The target is a CdiI immunity protein domain-containing protein from Paraburkholderia, possibly a single domain of it.

Target sequence: MKNQSTYPELGHFFRAYLNQDYDLSGDTLAEVVECYKQGTPVDAHERVLSEIERFKGEHPDLDKAFDEAYGQDCSPDLWGHTTASLLMELKQILSE

Starting binder sequence: SEEEEESEESVEELIRLIIILLKYFGEFLDRRLYRIMMRIMRIEDPKEKYRQARRILRHSVEILKFEKNLPKDDEEIEEAVQ

Backbone model:
Amino acid sequence: MKNQSTYPELGHFFRAYLNQDYDLSGDTLAEVVECYKQGTPVDAHERVLSEIERFKGEHPDLDKAFDEAYGQDCSPDLWGHTTASLLMELKQILSE
Amino acid sequence: SEEEEESEESVEELIRLIIILLKYFGEFLDRRLYRIMMRIMRIEDPKEKYRQARRILRHSVEILKFEKNLPKDDEEIEEAVQ
Repeated sequence: MKNQSTYPELGHFFRAYLNQDYDLSGDTLAEVVECYKQGTPVDAHERVLSEIERFKGEHPDLDKAFDEAYGQDCSPDLWGHTTASLLMELKQILSE
Repeated sequence: SEEEEESEESVEELIRLIIILLKYFGEFLDRRLYRIMMRIMRIEDPKEKYRQARRILRHSVEILKFEKNLPKDDEEIEEAVQ
């Protein structure tokens, strides 16, 4: 088991933008993500995209892993999403 | 009252620190964040005003530390995180 698997860019995104204070960044999920994109370089976006794919591939129980890692910041159902659909939506907006 | 005045001065200092940190590291103070800061300055309840200012500080510091490589040994910045 690799103990060095981490998701630092993804964690930063939740801690800074998609948390209980999301209104500092936007009124909708898309606006929040666009706020992040506006202030960060494209290679950071690519790292977040890569980390989302790694997170999905490395955790068979995605809901449990997400809640343990990011549950203090983000509840997907607040946004009308499952964990999987939230991560897919984030990928889509980040890729635009 | 004196309690309200002390809270008002503390919030003003906190907001000034946020602006200084954003300018020092070249972070753009966007229109949305500026409007929120102006709205916070109009809040009459000093405890709520302080709570709102702390939200902005936490957000700004996280951005500076991660996105702008804030020096980890800067005492002024470390104090702001507290």

All structures and binding effects here are model predictions, and experiments might show otherwise.

The first candidate, F66H/E67Y/D73E, seems to do nothing to predicted binding. H66 gives up the phenylalanine's contact with target P8 but adds a hydrogen bond to target E9. Y67 loses the glutamate's hydrogen bonds to target H12 and Y17 and only grazes the surface, while position 73 stays out of contact. Gains and losses may cancel, and the starting design remains the incumbent.

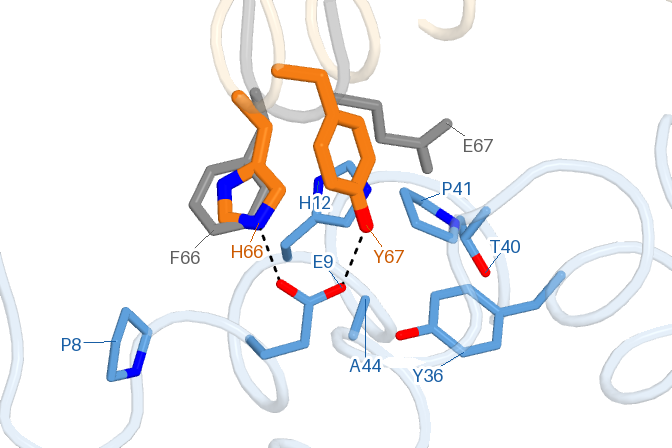
E67Y and F66H near target E9, H12 and T40, with old side chains gray, new ones orange and target residues blue. These views use one predicted model apiece and draw its polar contacts as dashes; the discussion ignores those that don't recur across predictions.

It would seem that R32W/I56F/E62R leaves predicted affinity much lower. Binder R32 had a salt bridge to target D27 and a hydrogen bond to the D23 backbone; tryptophan rests against target C35 and Q38 instead. Reversing the charge at 62 trades a hydrogen bond to target H12 and a salt bridge to R15 for a bridge to D21, apparently a poor exchange. Position 56 remains marginal.

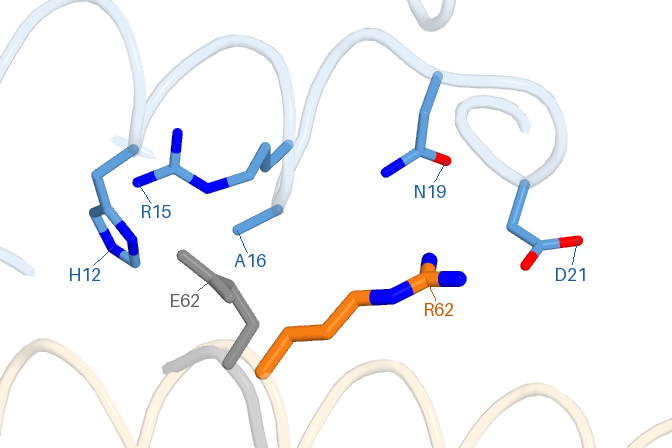
E62R with target H12, R15, A16 and D21.

All told, the R32Y/L33I/F66M variant is predicted to bind far more weakly. It has no reliable docked position, so its new contacts are unknown. It removes both R32's charge and the F66 ring that lay against target P8, E9 and H12.

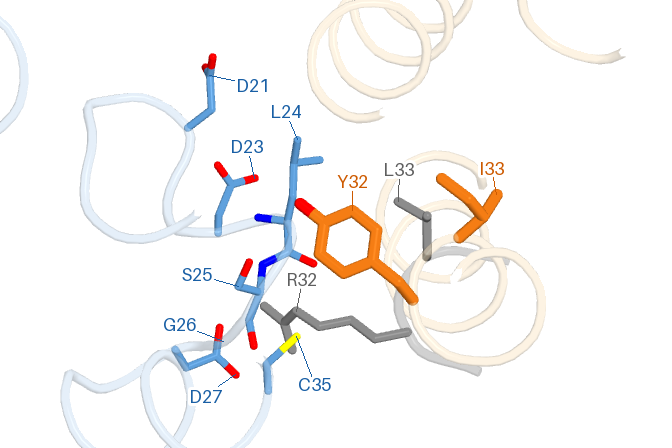
R32Y and L33I near target D23, L24 and D27, with the variant laid onto the earlier pose.

The R32T/F66Q/E67K change seems to hurt predicted binding badly, leaving the binder's placement uncertain. Threonine cannot replace R32's salt bridge, glutamine lacks a ring, and lysine cannot accept hydrogen bonds as E67 could near target H12 and Y17. Any of these may matter.

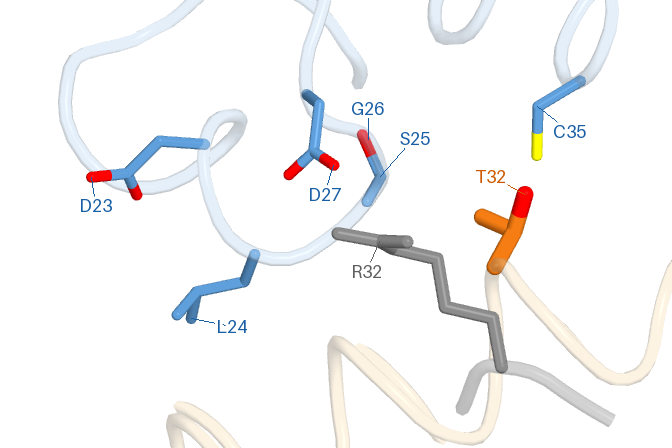
R32T with target D23, S25, G26 and D27.

D30Q/E67D/K68Y appears to leave modelled affinity much lower, with no dependable complex. Binder D30 and K68 had little or no target contact. Aspartate keeps the charge at 67 but may be too short to reach target H12 and Y17.

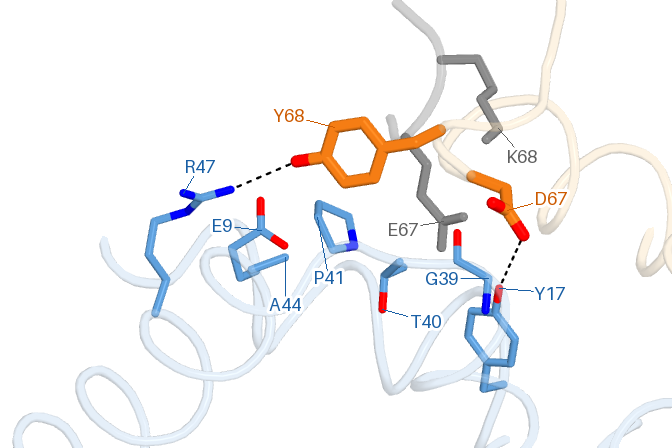
E67D and K68Y near target Y17, G39 and T40.

Overall, I36V/R58S/E62L is expected to bind far more weakly, and its docking is unresolved. The replacements shorten the side chain against target L24 and remove the charges that paired with target D21 and R15, plausibly weakening both packing and electrostatic attraction.

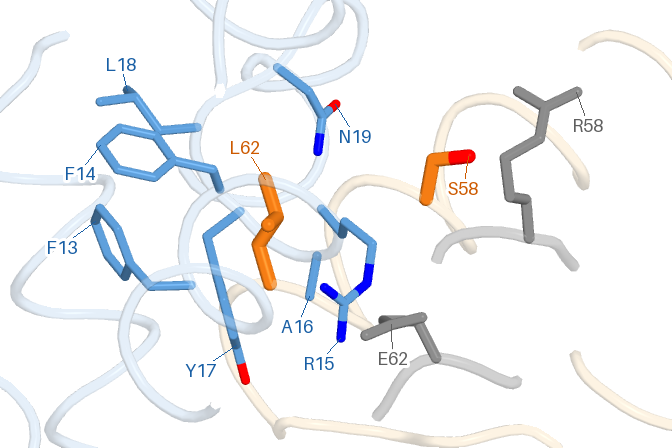
E62L and R58S near target R15, A16 and Y17, with the variant laid onto the earlier pose.

The L33Y/R55E/E62Q change seems to do considerable harm in the model, which finds no clear binding mode. Binder R55 formed salt bridges with target D21 and D23, acids that would probably repel a glutamate. Neutral Q62 also cannot form the bridge to target R15.

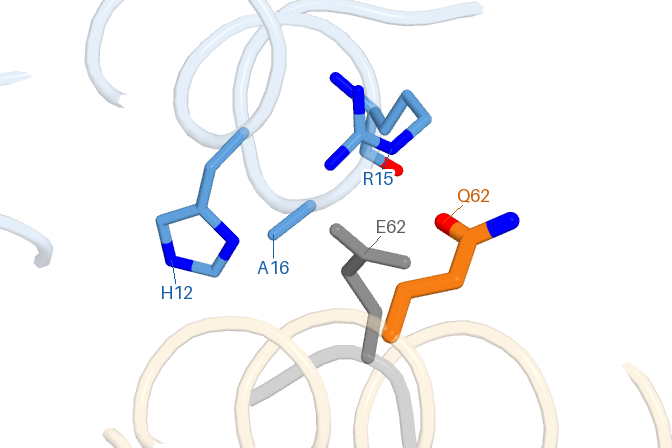
E62Q near target H12, R15 and A16, with the variant laid onto the earlier pose.

It would seem that E6F/R51Y/F66H leaves computed affinity far lower, without a trustworthy pose. Binder E6 and R51 had no lasting target contact, and H66 was tolerated in the first candidate, so the contacts do not explain this result.

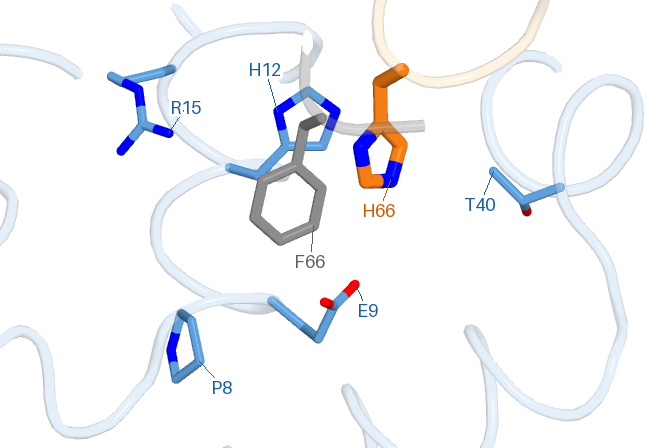
F66H with target P8, E9 and H12.

On balance, L33F/E62Y/K68A is predicted to bind much more weakly and cannot be placed with confidence. Binder L33 and K68 only brushed the target. The main known loss is E62's carboxylate, which engaged target H12 and R15.

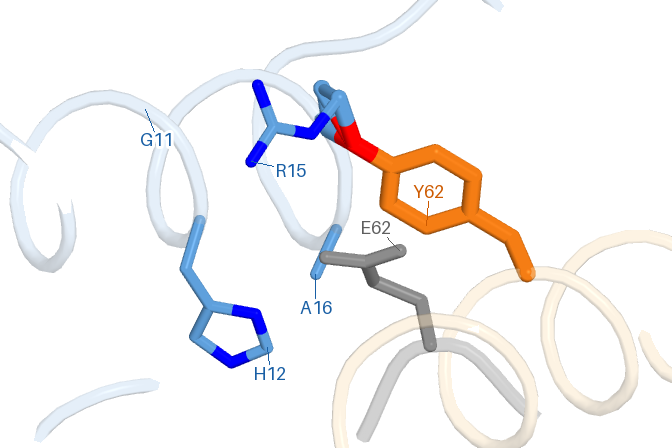
E62Y with target H12, R15 and A16.

The R32K/E62D/E67S change seems to cut predicted binding sharply, and no settled pose emerges. Positions 32 and 62 keep their charges, yet all the new side chains are shorter. Reach and hydrogen-bond geometry may therefore matter alongside charge.

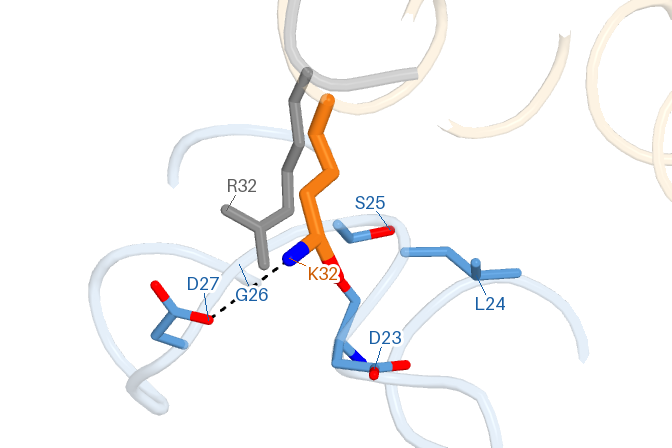
R32K with target D23, S25, G26 and D27.

I56L/R58S/E62Q appears to leave predicted affinity lower. S58 loses the salt bridge to target D21, and Q62 retains only the contact with target A16, giving up H12 and R15. L56 stays peripheral. New hydrogen bonds from binder R32 to target Y17 and binder K68 to the target G39 backbone apparently fail to compensate.

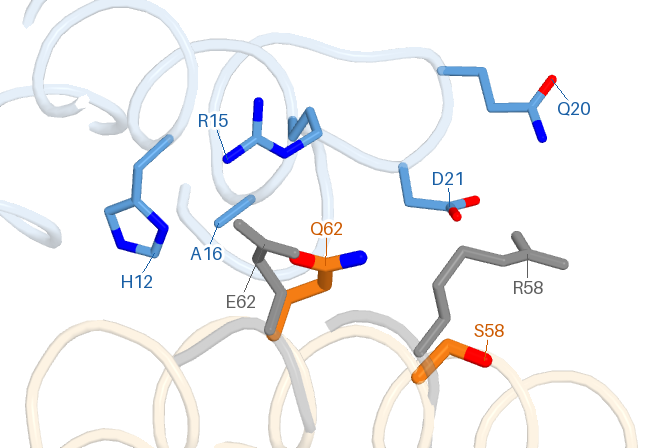
E62Q and R58S with target H12, R15, A16 and D21.

All told, the D30E/R32S/F66V variant is expected to bind far more weakly. It docks differently: previously unengaged position 30 now hydrogen bonds to target H12 and Y17, S32 leaves target D23 and D27 for Y17 and C35, and V66 moves to target R15. These contacts seem a poor substitute for the original arrangement.

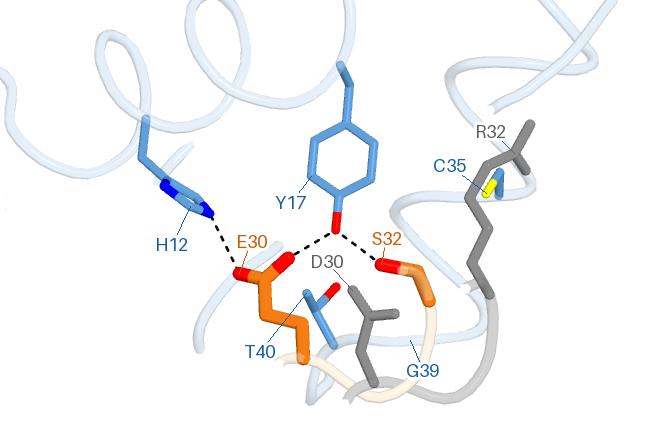
R32S and D30E near target H12, Y17 and C35, with the old binder laid onto the new pose.

The I36E/E62D/F66H change seems very damaging to modelled binding, and the pose is uncertain. E36 puts a charge where isoleucine met the hydrophobic target L24, while D62 may fall short of target H12 and R15.

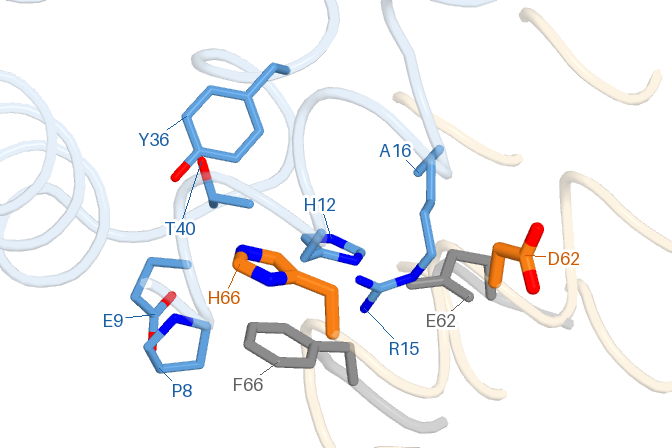
F66H and E62D near target E9, H12 and R15, with the variant laid onto the earlier pose.

It would seem that R58F/H59V/E62Y leaves predicted affinity much lower, with no credible docking. The salt bridges to target D21 and R15 can no longer form. Valine also lacks H59's hydrogen bond to the target A16 backbone and may be too short to span target Y17 and L24.

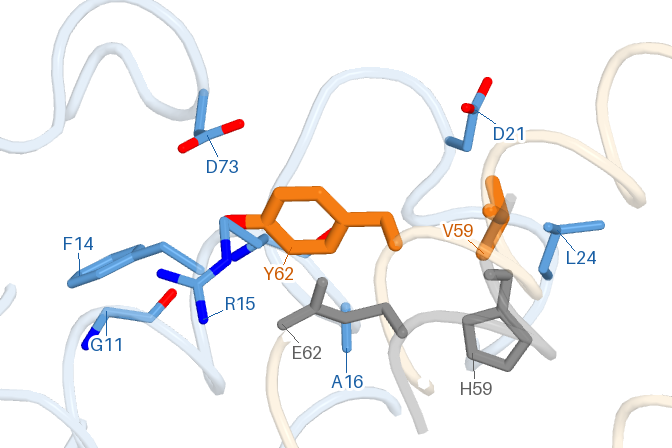
E62Y and H59V near target R15, A16 and L24, with the variant laid onto the earlier pose.

Taken together, D30E/R32L/R55W is predicted to bind far more weakly and has no well-defined position on the target. It removes the arginines facing target D21, D23 and D27, which may leave that acidic patch poorly matched. Their separate contributions cannot be told apart.

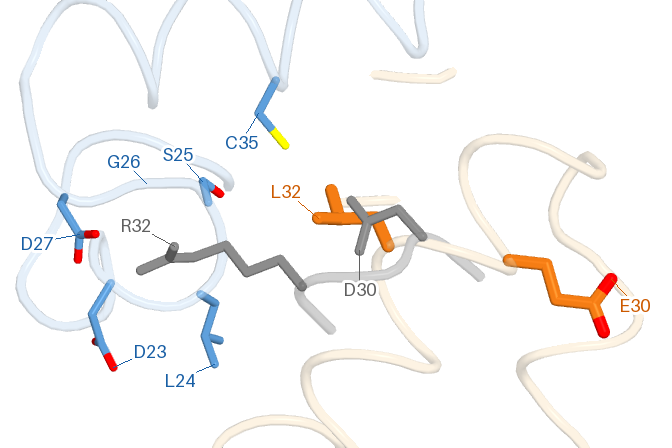
R32L and D30E near target D23, L24 and D27, with the variant laid onto the earlier pose.

The I36H/F66H/E67Y change seems to help predicted binding. H36 keeps the isoleucine's contact with target L24 and adds a hydrogen bond to its backbone. H66 and Y67 both hydrogen bond to target E9, and the tyrosine, having lost the glutamate's bonds, lies against target H12, T40 and P41. Binder F28, L29 and R32 also gain contact with target Q38, G39 and C35, respectively. The first candidate shared F66H/E67Y without benefit, which points to I36H, perhaps in concert with them, although that candidate also carried D73E. This variant becomes the incumbent.

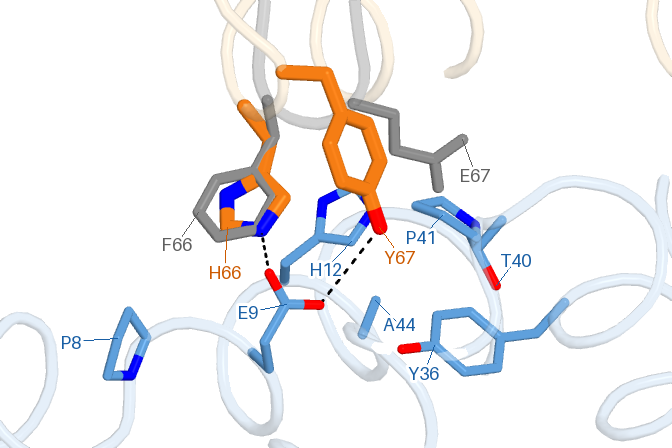
E67Y and F66H with target E9, H12, T40 and P41.

It would seem that E27P/R32L/H59M leaves predicted affinity higher still. M59 gives up histidine's hydrogen bond to the target A16 backbone but keeps contact with target Y17 and L24, surfaces suited to a flexible nonpolar chain. In the incumbent, R32 hydrogen bonds to the target L24 backbone and touches C35; leucine only skims both. Its acceptance here suggests that arginine is dispensable in this setting. P27 makes no steady contact, but neighboring binder F28 extends onto target C35 and G39, while binder Y67 leaves target P41. No single replacement can be credited, and all three carry forward in the new incumbent.

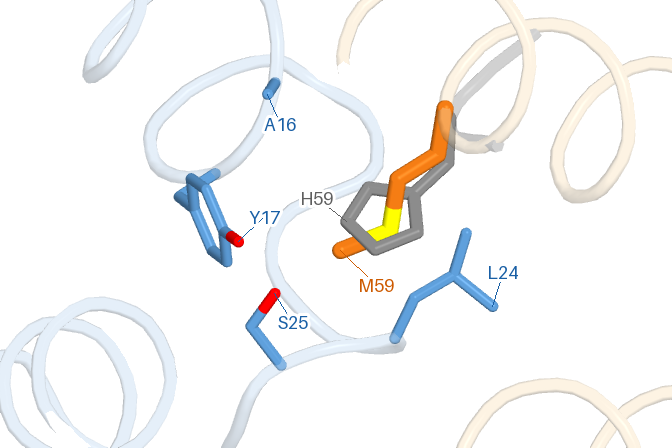
H59M with target A16, Y17 and L24.

All told, the G26S/D30A/L70F variant is predicted to bind far more weakly than this incumbent. S26 comes just within reach of target Q38 and G39, and positions 30 and 70 remain uninvolved. Binder F28 loses target G39 while binder Y67 regains target P41. Such small shifts do not explain so large a drop, though replacing a loop glycine could strain the backbone.

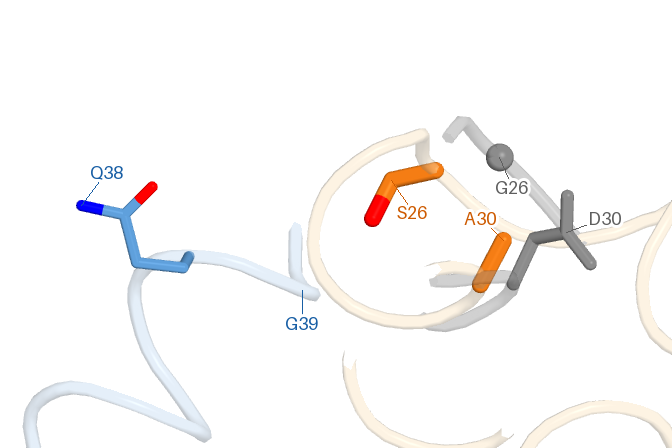
G26S and D30A near target Q38 and G39.

The L14F/D30A/I63V change seems to hurt predicted binding. Binder I63 touched target H12 and Y17, whereas the shorter valine reaches only H12, and binder E62 loses its packing against that histidine. Looser packing is a plausible cause, but indirect effects from positions 14 and 30, both out of contact, cannot be excluded.

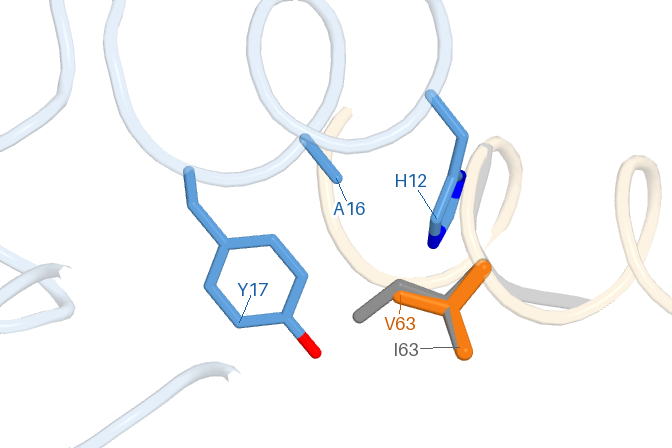
I63V with target H12, A16 and Y17.

The best design overall combines I36H/F66H/E67Y with E27P/R32L/H59M. It has a confidently modelled interface and is predicted to bind far better than the start.

Final binder sequence: SEEEEESEESVEELIRLIIILLKYFGPFLDRLLYRHMMRIMRIEDPKEKYRQARRILRMSVEILKHYKNLPKDDEEIEEAVQ

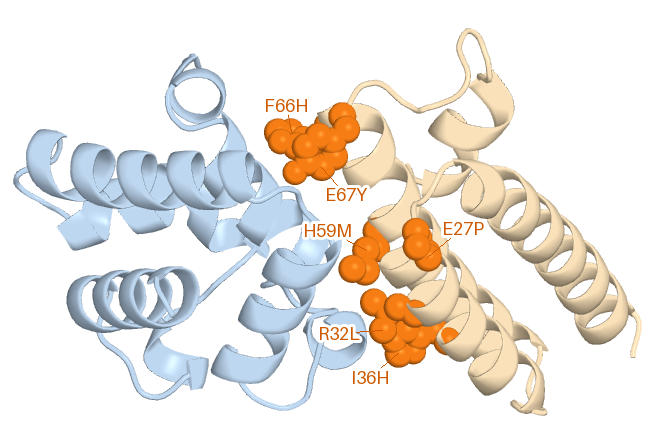
The final complex, with the target pale blue, the binder pale orange and side chains that differ from the start as orange spheres.

The predictions favor a binder whose third helix matches the target's charges: arginine at 55 against target D21 and D23, arginine at 58 against D21, and glutamate at 62 against H12 and R15. Between these, they favor nonpolar side chains with enough reach, M59 on target Y17 and L24 and I63 on target H12 and Y17. Rings that can donate hydrogen bonds, H66 and Y67, suit target E9 and H12. On the binder's second helix, H36 both touches target L24 and bonds to its backbone, while F28 covers target C35, Q38 and G39, with L29 also on G39.

The predictions argue against removing the charges at binder positions 55, 58 and 62, shortening 62 or 63, or placing an acid at 36, although each was tried only alongside other replacements. Position 32 depends on context, accepting leucine in the improved design, and positions outside the interface should not be assumed safe to change.